At the heart of this binding site sat a phenylalanine in a loop, offering a binder both an aromatic ring to pack against and a backbone to pair with. It belonged to our target, an Mth938-like domain-containing protein from Xanthomonadaceae.

The target sequence was: MQLTEHRNERQFFLRNADAQSVTVIDRTLRRSLVVSATRIVEDFPAQRPDQIDPAAIESILALEPEVVLLGTGVRAVFPPQSVLAQFLKCGIGLETMDNAAAARTFNVLIGEGRQAVAVFLLSS

We began with this 86-residue minibinder: GEAERFIARIAARVEAALRADPGRPPFAGYISFQMLWDAYVRDRVEEVIVAEDGEERPLSREEAREILELFADAFEEELEERERRQ

Predicted starting complex, target first:
């Protein structure tokens, strides 16, 4: 798995998200990604919640989130219980929602100064 | 049943804690918990979708209860942690 990471001194703002893409500031990304206030991790290796493996979870946790928003496309789709348990064991909430809701919630949380991380699962 | 009473008791404690100090960080996973608990109480768990083994399928009521208990256990630990910090 190769992860591409970008840092930005300004906080990222998500203009749009749907099942196929996420627009970060003025860049549209079409493969699954992880976003924090200042980092983007491109080419996240899952398109569906049940494809999130331990290595993927470690890459999310490495961003030191207080809460993880899991955008699962056009509707909320829960991941397997084992994935939820791993996040809870670390004291980190995994909040499942559609991609549009995840982008809106991310913007609100970042604007409040919270350490939110959003994971967008995109179908191609 | 006994699991549902436990879950309801913890949910009430979390709501009380949030009302008492609305500026505090939320409990981990609370939004997902609220959605699932509402579906469970309303007997609409089949509207909640889970991904497993390459399929998206309705969540079973038993699976929902197990997940809700997982949340409730975590919330109870966090409630106790917050009480120790007082």
């Amino acid at each position: 798995m190769q992860l591409t990471e970008h840092r930005n001194e300004r906080q990222f703002f998500l203009r749009n998200a749907d099942a196929q893409s996420v627009t970060v500031i003025d860049r549209t990304l079409r493969r699954s990604l992880v976003v924090s206030a200042t980092r983007i991790v491109e080419d996240f290796p899952a398109q569906r919640p049940d494809q999130i493996d331990p290595a993927a979870i470690e890459s999310i946790l490495a961003l030191e989130p207080e809460v993880v928003l899991l955008g699962t496309g056009v509707r909320a789709v829960f991941p397997p219980q084992s994935v939820l348990a791993q996040f809870l064991k670390c004291g980190i909430g995994l909040e499942t929602m559609d991609n549009a809701a995840a982008a809106r919630t991310f913007n609100v949380l970042i604007g409040e100064g919270r350490q939110a991380v959003a994971v967008f699962l995109l179908s191609s | 049943g006994e699991a549902e009473r436990f879950i309801a008791r913890i949910a009430a404690r979390v709501e009380a804690a949030l009302r008492a100090d609305p500026g505090r960080p939320p409990f981990a996973g609370y939004i997902s918990f609220q959605m699932l608990w509402d579906a469970y109480v309303r007997d609409r768990v089949e509207e909640v979708i889970v991904a497993e083994d390459g399929e998206e399928r309705p969540l079973s009521r038993e699976e929902a209860r197990e997940i809700l208990e997982l949340f409730a256990d975590a919330f109870e630990e966090e409630l106790e942690e917050r009480e120790r910090r007082q």

Every structure and outcome here came from computation, with nothing measured at the bench. Replacements always refer to the binder, and three-letter residue names to the target unless I say otherwise.

That phenylalanine was Phe78. The binder's first strand paired with its backbone, the start of helix 2 hydrogen-bonded to Glu95, and helix 3 lay across Gln81, Leu84, Ala85 and Leu88. Each mutant was built on the best design so far, which I'll call the working design.

Together, serine 32 to glutamine, isoleucine 49 to arginine, valine 50 to isoleucine and phenylalanine 71 to isoleucine improved predicted binding. The longer glutamine in helix 2 gave up a hydrogen bond to Glu95 but added one to Thr96 and reached Phe78, as did the binder's Leu36 and Ile67. Strand positions 49 and 50 kept their hold on Phe78, while position 71 shifted from Leu88 to Leu84. Fuller packing around the ring may have helped, though no single replacement could take the credit. This became the working design.

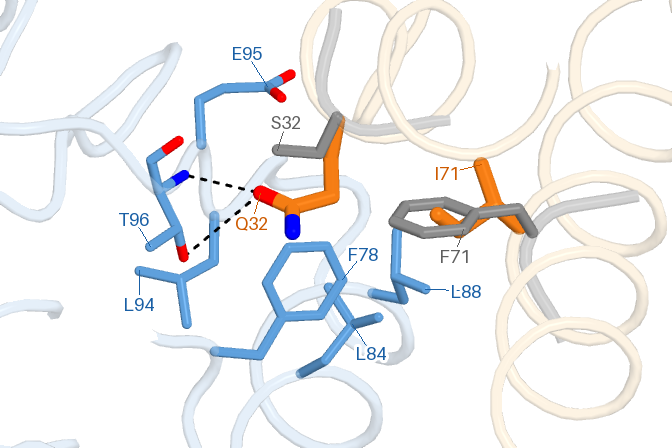
Serine 32 to glutamine and phenylalanine 71 to isoleucine near Phe78, Leu84, Leu88 and Thr96, with old side chains gray, new ones orange and target residues blue. Here and below, any dashes link polar atoms that lie close in one sampled model; only those that persist from model to model count as bonds in the text.

Carrying tyrosine 30 to leucine and glutamate 55 to aspartate, the binder formed a weaker modelled interaction than the working design. Position 30 lost its backbone hydrogen bond to Glu95, while position 55 only grazed Asp50 either way. Leucine has the same backbone, so I suspected a shift at the start of helix 2.

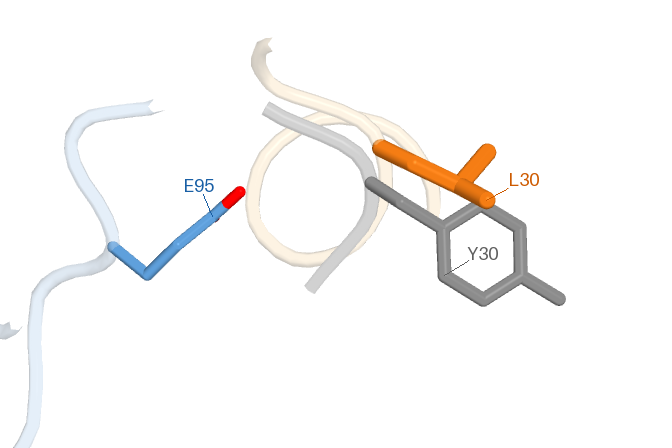
Tyrosine 30 to leucine beside Glu95.

I'd call glycine 29 to asparagine, with glutamate 52 to aspartate, a predicted loser. The asparagine added a hydrogen bond to the Leu94 backbone, and strand position 52 stayed peripheral. But the binder's Ala28 left Ile92 and its Ile71 left Leu84, perhaps costing more than the new contacts returned.

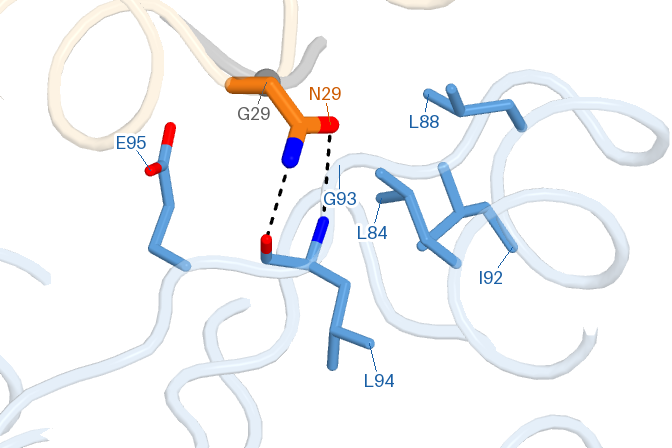
Glycine 29 to asparagine near Gly93, Leu94 and Glu95.

Alanine 12 to glutamate, alanine 28 to proline, valine 45 to leucine and isoleucine 67 to glutamine had no appreciable effect on predicted binding. Positions 12 and 45 made no lasting target contact. The proline loosened the loop's packing on Ile92, and position 67 traded Phe78 for Leu84, while the binder's Leu59 reached the ring. Gains and losses may have cancelled, and the working design stayed.

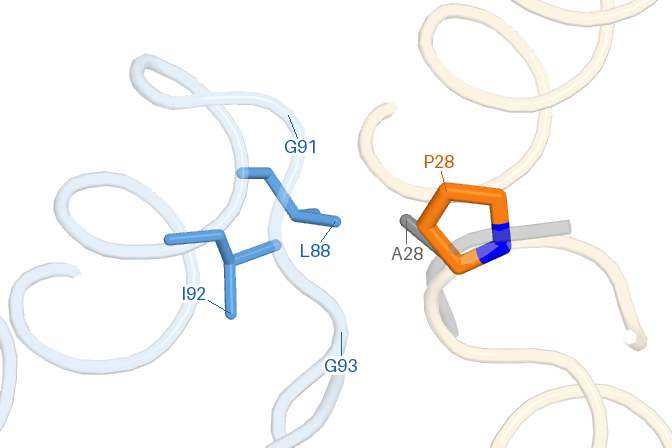
Alanine 28 to proline near Leu88, Gly91, Ile92 and Gly93.

With glycine 29 to threonine and tyrosine 30 to arginine, the computed interaction was weaker. Both positions kept their backbone bonds to Glu95, and the arginine made no salt bridge there. The binder's Ala28 left Ile92 as its Phe27 found Val67 and Leu109, suggesting that the loop had rearranged.

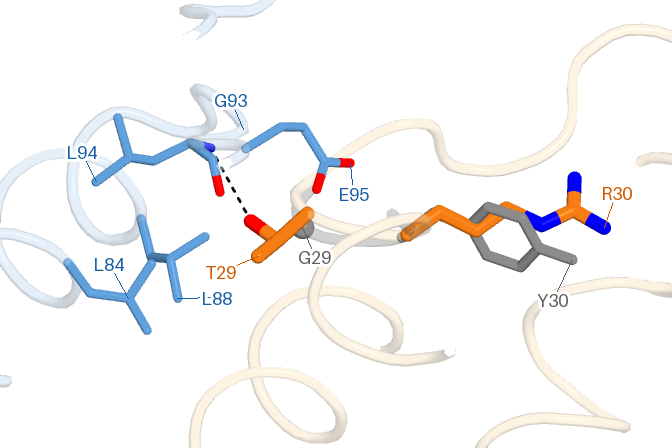
Glycine 29 to threonine and tyrosine 30 to arginine near Leu94 and Glu95.

The combination of proline 26 to isoleucine, alanine 28 to arginine, aspartate 53 to asparagine and leucine 70 to tyrosine was a heavy loser in the prediction. The loop lost its packing on Arg114 and Ile92, although position 53 kept its backbone bond to Asp50. In helix 3, the tyrosine missed Leu84, and the binder's Leu36 also came off Phe78. Nonpolar contact had thinned in several places at once.

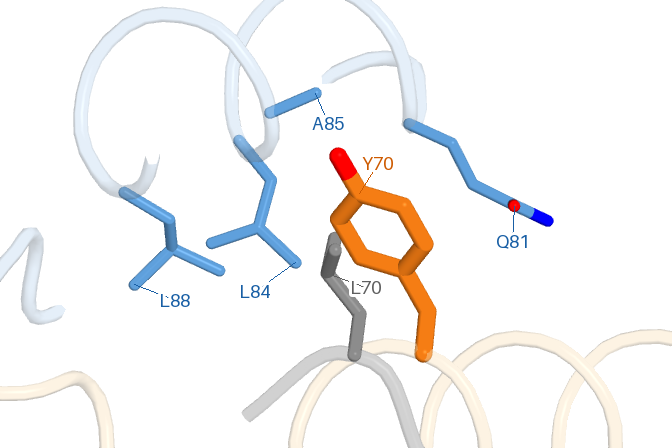
Leucine 70 to tyrosine against Leu84, Ala85 and Leu88.

Proline 26 to methionine, isoleucine 31 to valine, isoleucine 50 to methionine and leucine 70 to phenylalanine sharply weakened predicted binding. The phenylalanine kept all of leucine's partners. However, position 26 slipped from Arg114, position 31 lost its bond and packing with Glu95, and positions 50 and 67 stopped packing on Phe78. Loosening two anchors together was a plausible cause.

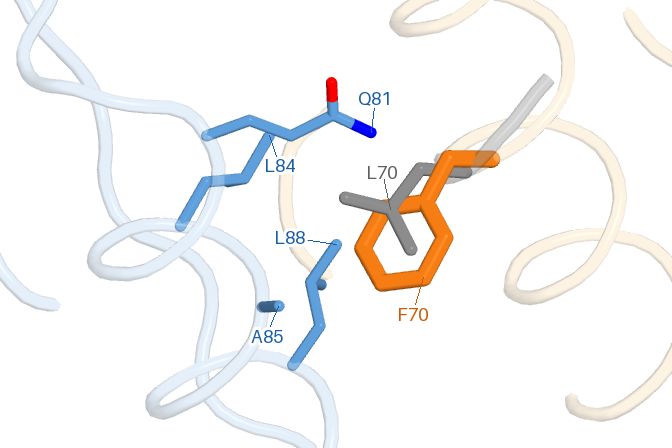
Leucine 70 to phenylalanine against Leu84, Ala85 and Leu88.

Carrying isoleucine 50 to leucine, alanine 51 to arginine, glutamate 52 to alanine and isoleucine 67 to methionine, the binder roughly matched the working design's predicted interaction. Leucine and methionine preserved the greasy contact with Phe78, and position 52 remained marginal. The arginine kept the strand pairing and formed a salt bridge with Asp50, possibly offset by its closeness to the positive Arg48. We did not keep this mutant.

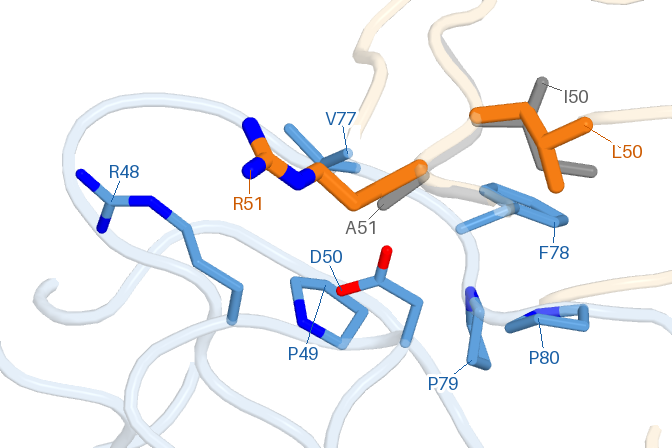
Alanine 51 to arginine and isoleucine 50 to leucine near Arg48, Asp50 and Phe78.

I'd call isoleucine 50 to methionine, with isoleucine 67 to alanine, a loser for modelled binding. This time the methionine did pack on Phe78. The small alanine no longer reached the ring from helix 3, making only a backbone bond to Gln81, so lost coverage may have contributed.

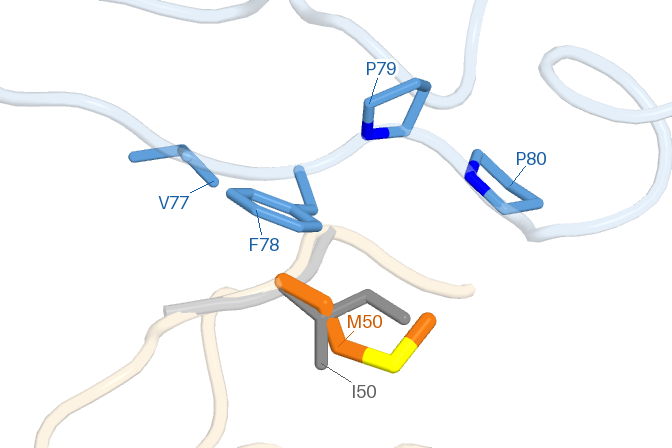
Isoleucine 50 to methionine beside Val77, Phe78 and Pro79.

Proline 25 to glycine, glutamate 66 to isoleucine, isoleucine 67 to leucine and alanine 74 to valine greatly weakened predicted binding. Positions 25, 66 and 74 had been marginal and gained nothing. Position 67 lost Phe78, and the binder's Leu70 lost Leu84. Helix 3 may have seated less well, and glycine could have made the loop floppier.

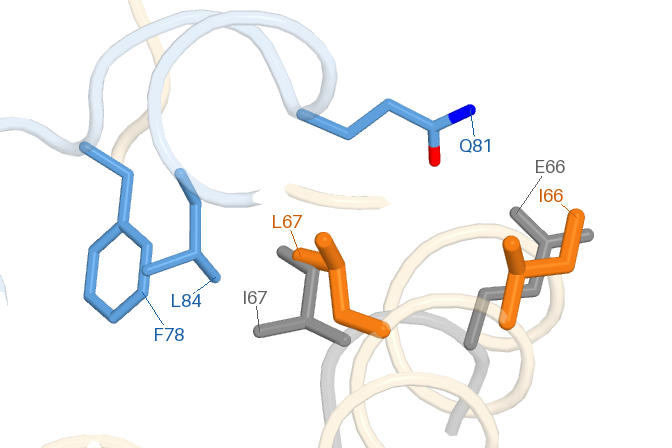
Isoleucine 67 to leucine and glutamate 66 to isoleucine near Phe78, Gln81 and Leu84.

With tyrosine 30 to phenylalanine, arginine 49 to proline, alanine 51 to glutamate and glutamate 56 to tryptophan, the computed interaction was far weaker. Positions 30 and 49 kept backbone bonding to the target, but position 51 lost its pairing with Phe78. The uncharged tryptophan in strand 2 gave up the salt bridge to Arg75 and the packing on Val77. The binder's Asp53 also came near the like-charged Asp50.

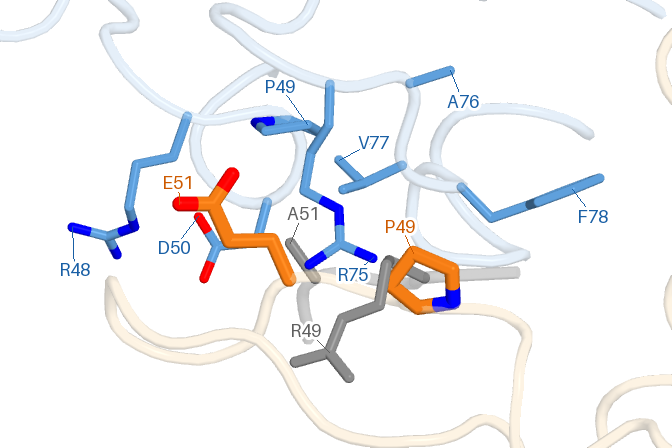
Alanine 51 to glutamate and arginine 49 to proline near Arg48, Asp50, Val77 and Phe78.

Isoleucine 50 to valine, with alanine 74 to leucine, came out a predicted loser. Valine still packed on Phe78, and the leucine reached Leu88. Yet the binder's Leu70 and Ile71 both left Leu84, as though the added bulk had tilted helix 3.

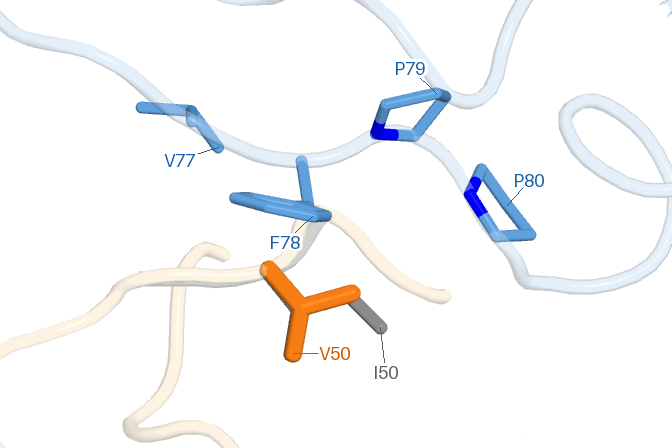
Isoleucine 50 to valine beside Val77, Phe78 and Pro79.

Arginine 49 to valine, alanine 51 to leucine, glutamate 56 to tryptophan and isoleucine 67 to glutamine cut predicted binding steeply. The glutamine kept Phe78 and Gln81, and position 49 kept its strand pairing while trading Val77 for Arg75. Once again, position 51 lost its pairing and position 56 its salt bridge. That repetition suggested these polar links mattered, though it could not separate them.

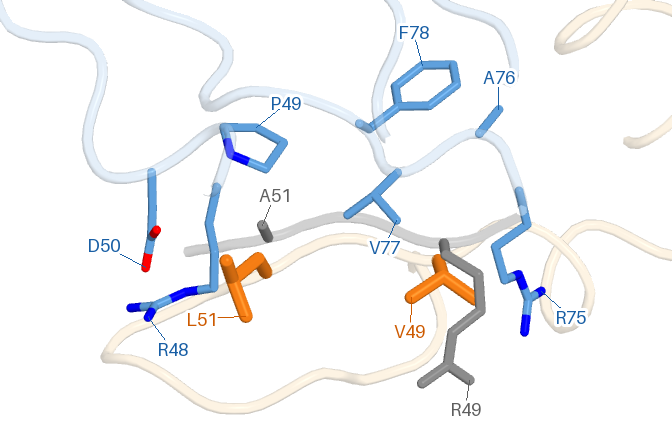
Alanine 51 to leucine and arginine 49 to valine near Asp50, Arg75 and Phe78.

Carrying alanine 11 to proline, glutamine 32 to serine, arginine 49 to isoleucine and alanine 51 to glutamate, the binder formed a weaker predicted interaction. The serine lost both bonds to Thr96, bonding to Leu94 and Glu95 instead, while position 49 kept its contacts. The glutamate stayed paired with Phe78 and bridged to Arg48, but sat near the negative Asp50. The proline, away from the interface, could have strained helix 1.

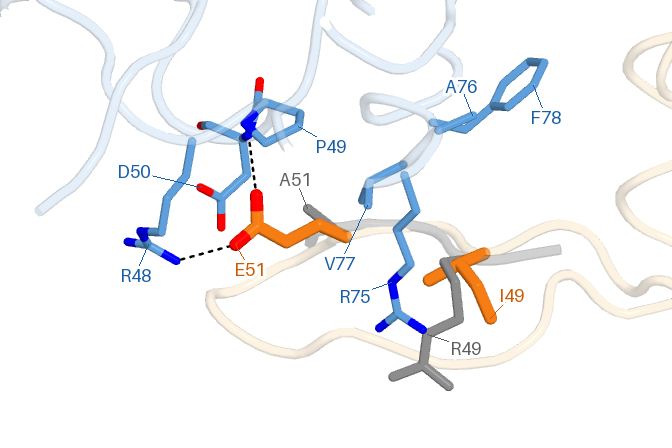
Alanine 51 to glutamate and arginine 49 to isoleucine near Arg48, Asp50, Val77 and Phe78.

I'd call valine 48 to isoleucine, with glutamate 63 to aspartate, neutral for predicted binding. Either branched side chain packed on Phe78 from loop position 48, and position 63 lost only a glancing contact with Gln81. The working design stayed.

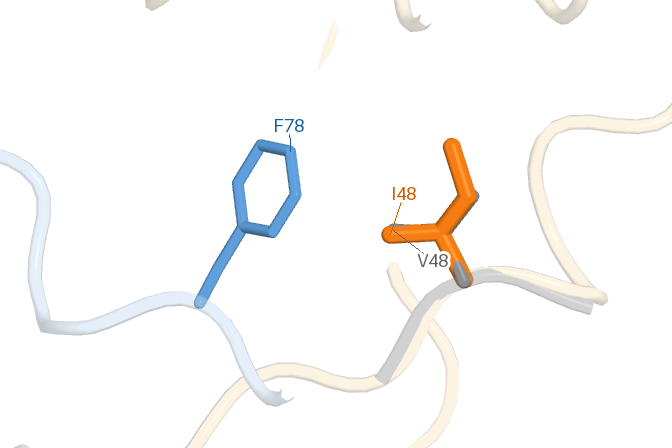
Valine 48 to isoleucine beside Phe78.

Alanine 28 to proline, with glycine 29 to serine, improved predicted binding. The serine hydrogen-bonded to the Leu94 backbone in place of glycine's backbone bond to Glu95. The proline only brushed Ile92 and its neighbors, while the binder's Ala74 gained Leu88. Both replacements restrict a backbone, so they may have steadied the loop. Proline had earlier appeared in a neutral mutant, which hinted at a role for serine without isolating it. This became the working design.

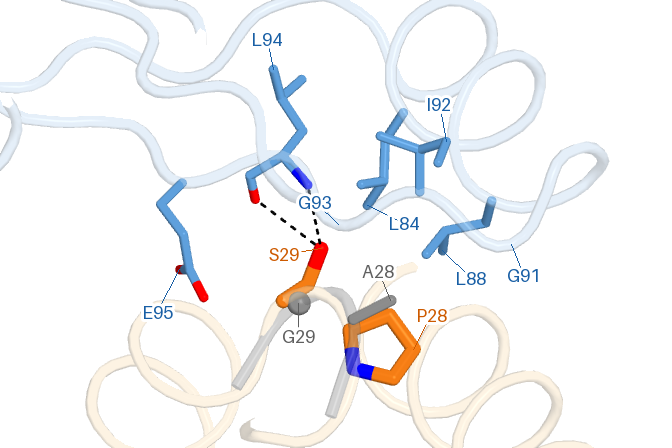
Alanine 28 to proline and glycine 29 to serine near Ile92, Leu94 and Glu95.

With serine 29 to glycine and isoleucine 71 to glutamine, the modelled interaction was weaker than that of the new working design. Glycine lost the Leu94 bond, and the polar glutamine moved from Leu84 to Leu88. The binder's Glu66 also lost a hydrogen bond to Gln81. Either replacement could have been responsible.

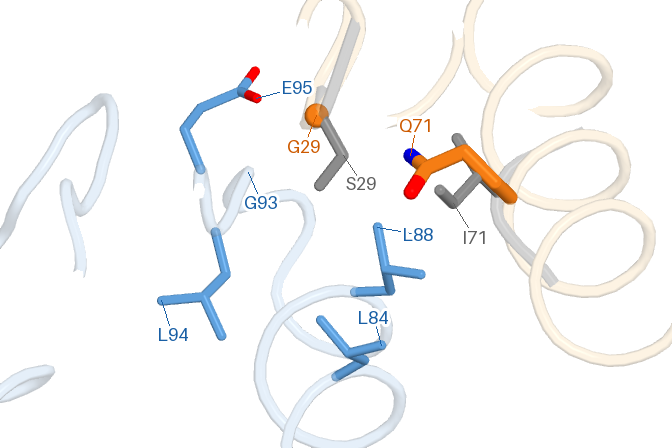
Serine 29 to glycine and isoleucine 71 to glutamine near Leu84, Leu88 and Leu94.

Proline 28 to asparagine, serine 29 to aspartate, isoleucine 50 to valine and glutamate 66 to aspartate made a heavy predicted loser. The loop bonded to Gly91, Leu94 and Glu95, but now held a negative charge beside Glu95. Position 50 kept Phe78, whereas the shorter side chain at 66 lost its Gln81 bond. The binder's Ile31 and Leu36 also lost packing. Extra hydrogen bonds apparently could not compensate.

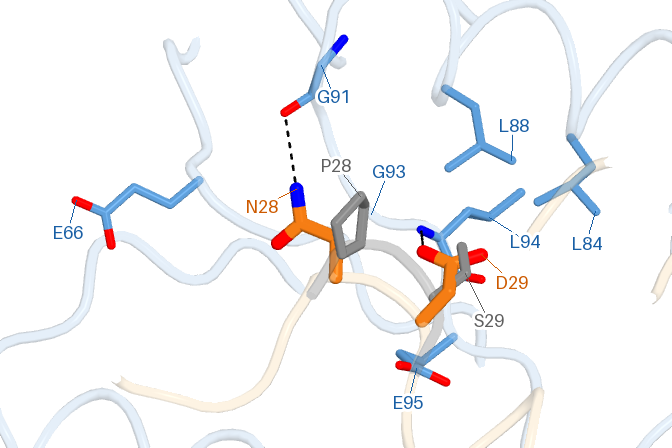
Serine 29 to aspartate and proline 28 to asparagine near Gly91, Leu94 and Glu95.

Proline 25 to glutamate, proline 28 to histidine, glycine 54 to tyrosine and glutamate 66 to serine severely weakened predicted binding. The mutant could not be placed reliably on the target, so contacts could not explain the result. It removed two loop prolines, a glycine whose backbone had bonded to Asp50, and a partner of Gln81.

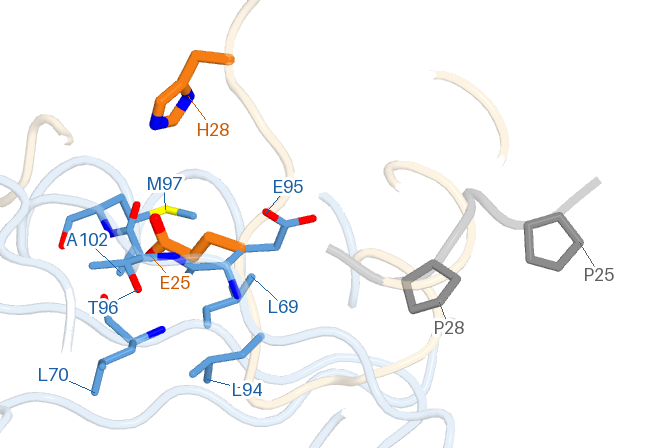
Proline 28 to histidine and proline 25 to glutamate, laid onto the earlier design's pose, with Leu94, Glu95 and Thr96.

The best design overall therefore carried the binder residues Pro28, Ser29, Gln32, Arg49, Ile50 and Ile71. It was predicted to bind far better than the start, with a confidently modelled interface.

Its sequence was: GEAERFIARIAARVEAALRADPGRPPFPSYIQFQMLWDAYVRDRVEEVRIAEDGEERPLSREEAREILELIADAFEEELEERERRQ

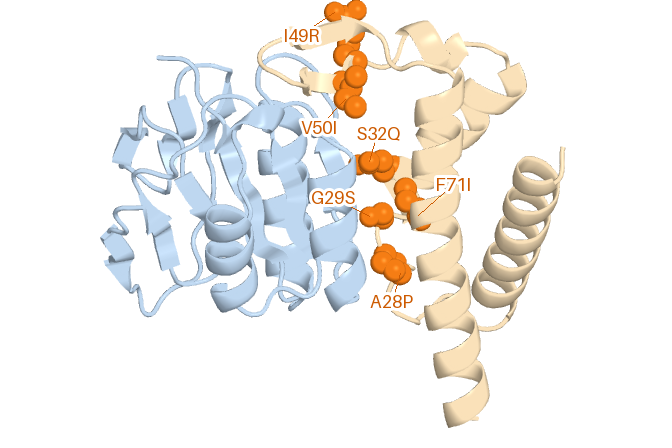
The final complex, with the target pale blue, the binder pale orange and side chains that differ from the start as orange spheres.

So what did this target want? Above all, the predictions favored surrounding Phe78 with nonpolar side chains at binder positions 35, 36, 48, 50, 59 and 67, with backbone pairing from 49 and 51. Alanine served at 51, arginine was tolerated, and glutamate at 56 supplied the salt bridge to Arg75.

Along Leu94 to Thr96, they favored proline and a small serine at 28 and 29, backbone bonds from tyrosine 30 and isoleucine 31, and glutamine at 32. On helix 3, they favored glutamate 66 by Gln81, leucine 70 and isoleucine 71 over Leu84, and a small residue at 74.

They disfavored mutants that put acids at 29 or 51, tryptophan at 56 or aromatics at 70, or that removed the loop prolines. Since every mutant combined replacements, those warnings applied most securely to the combinations we tried.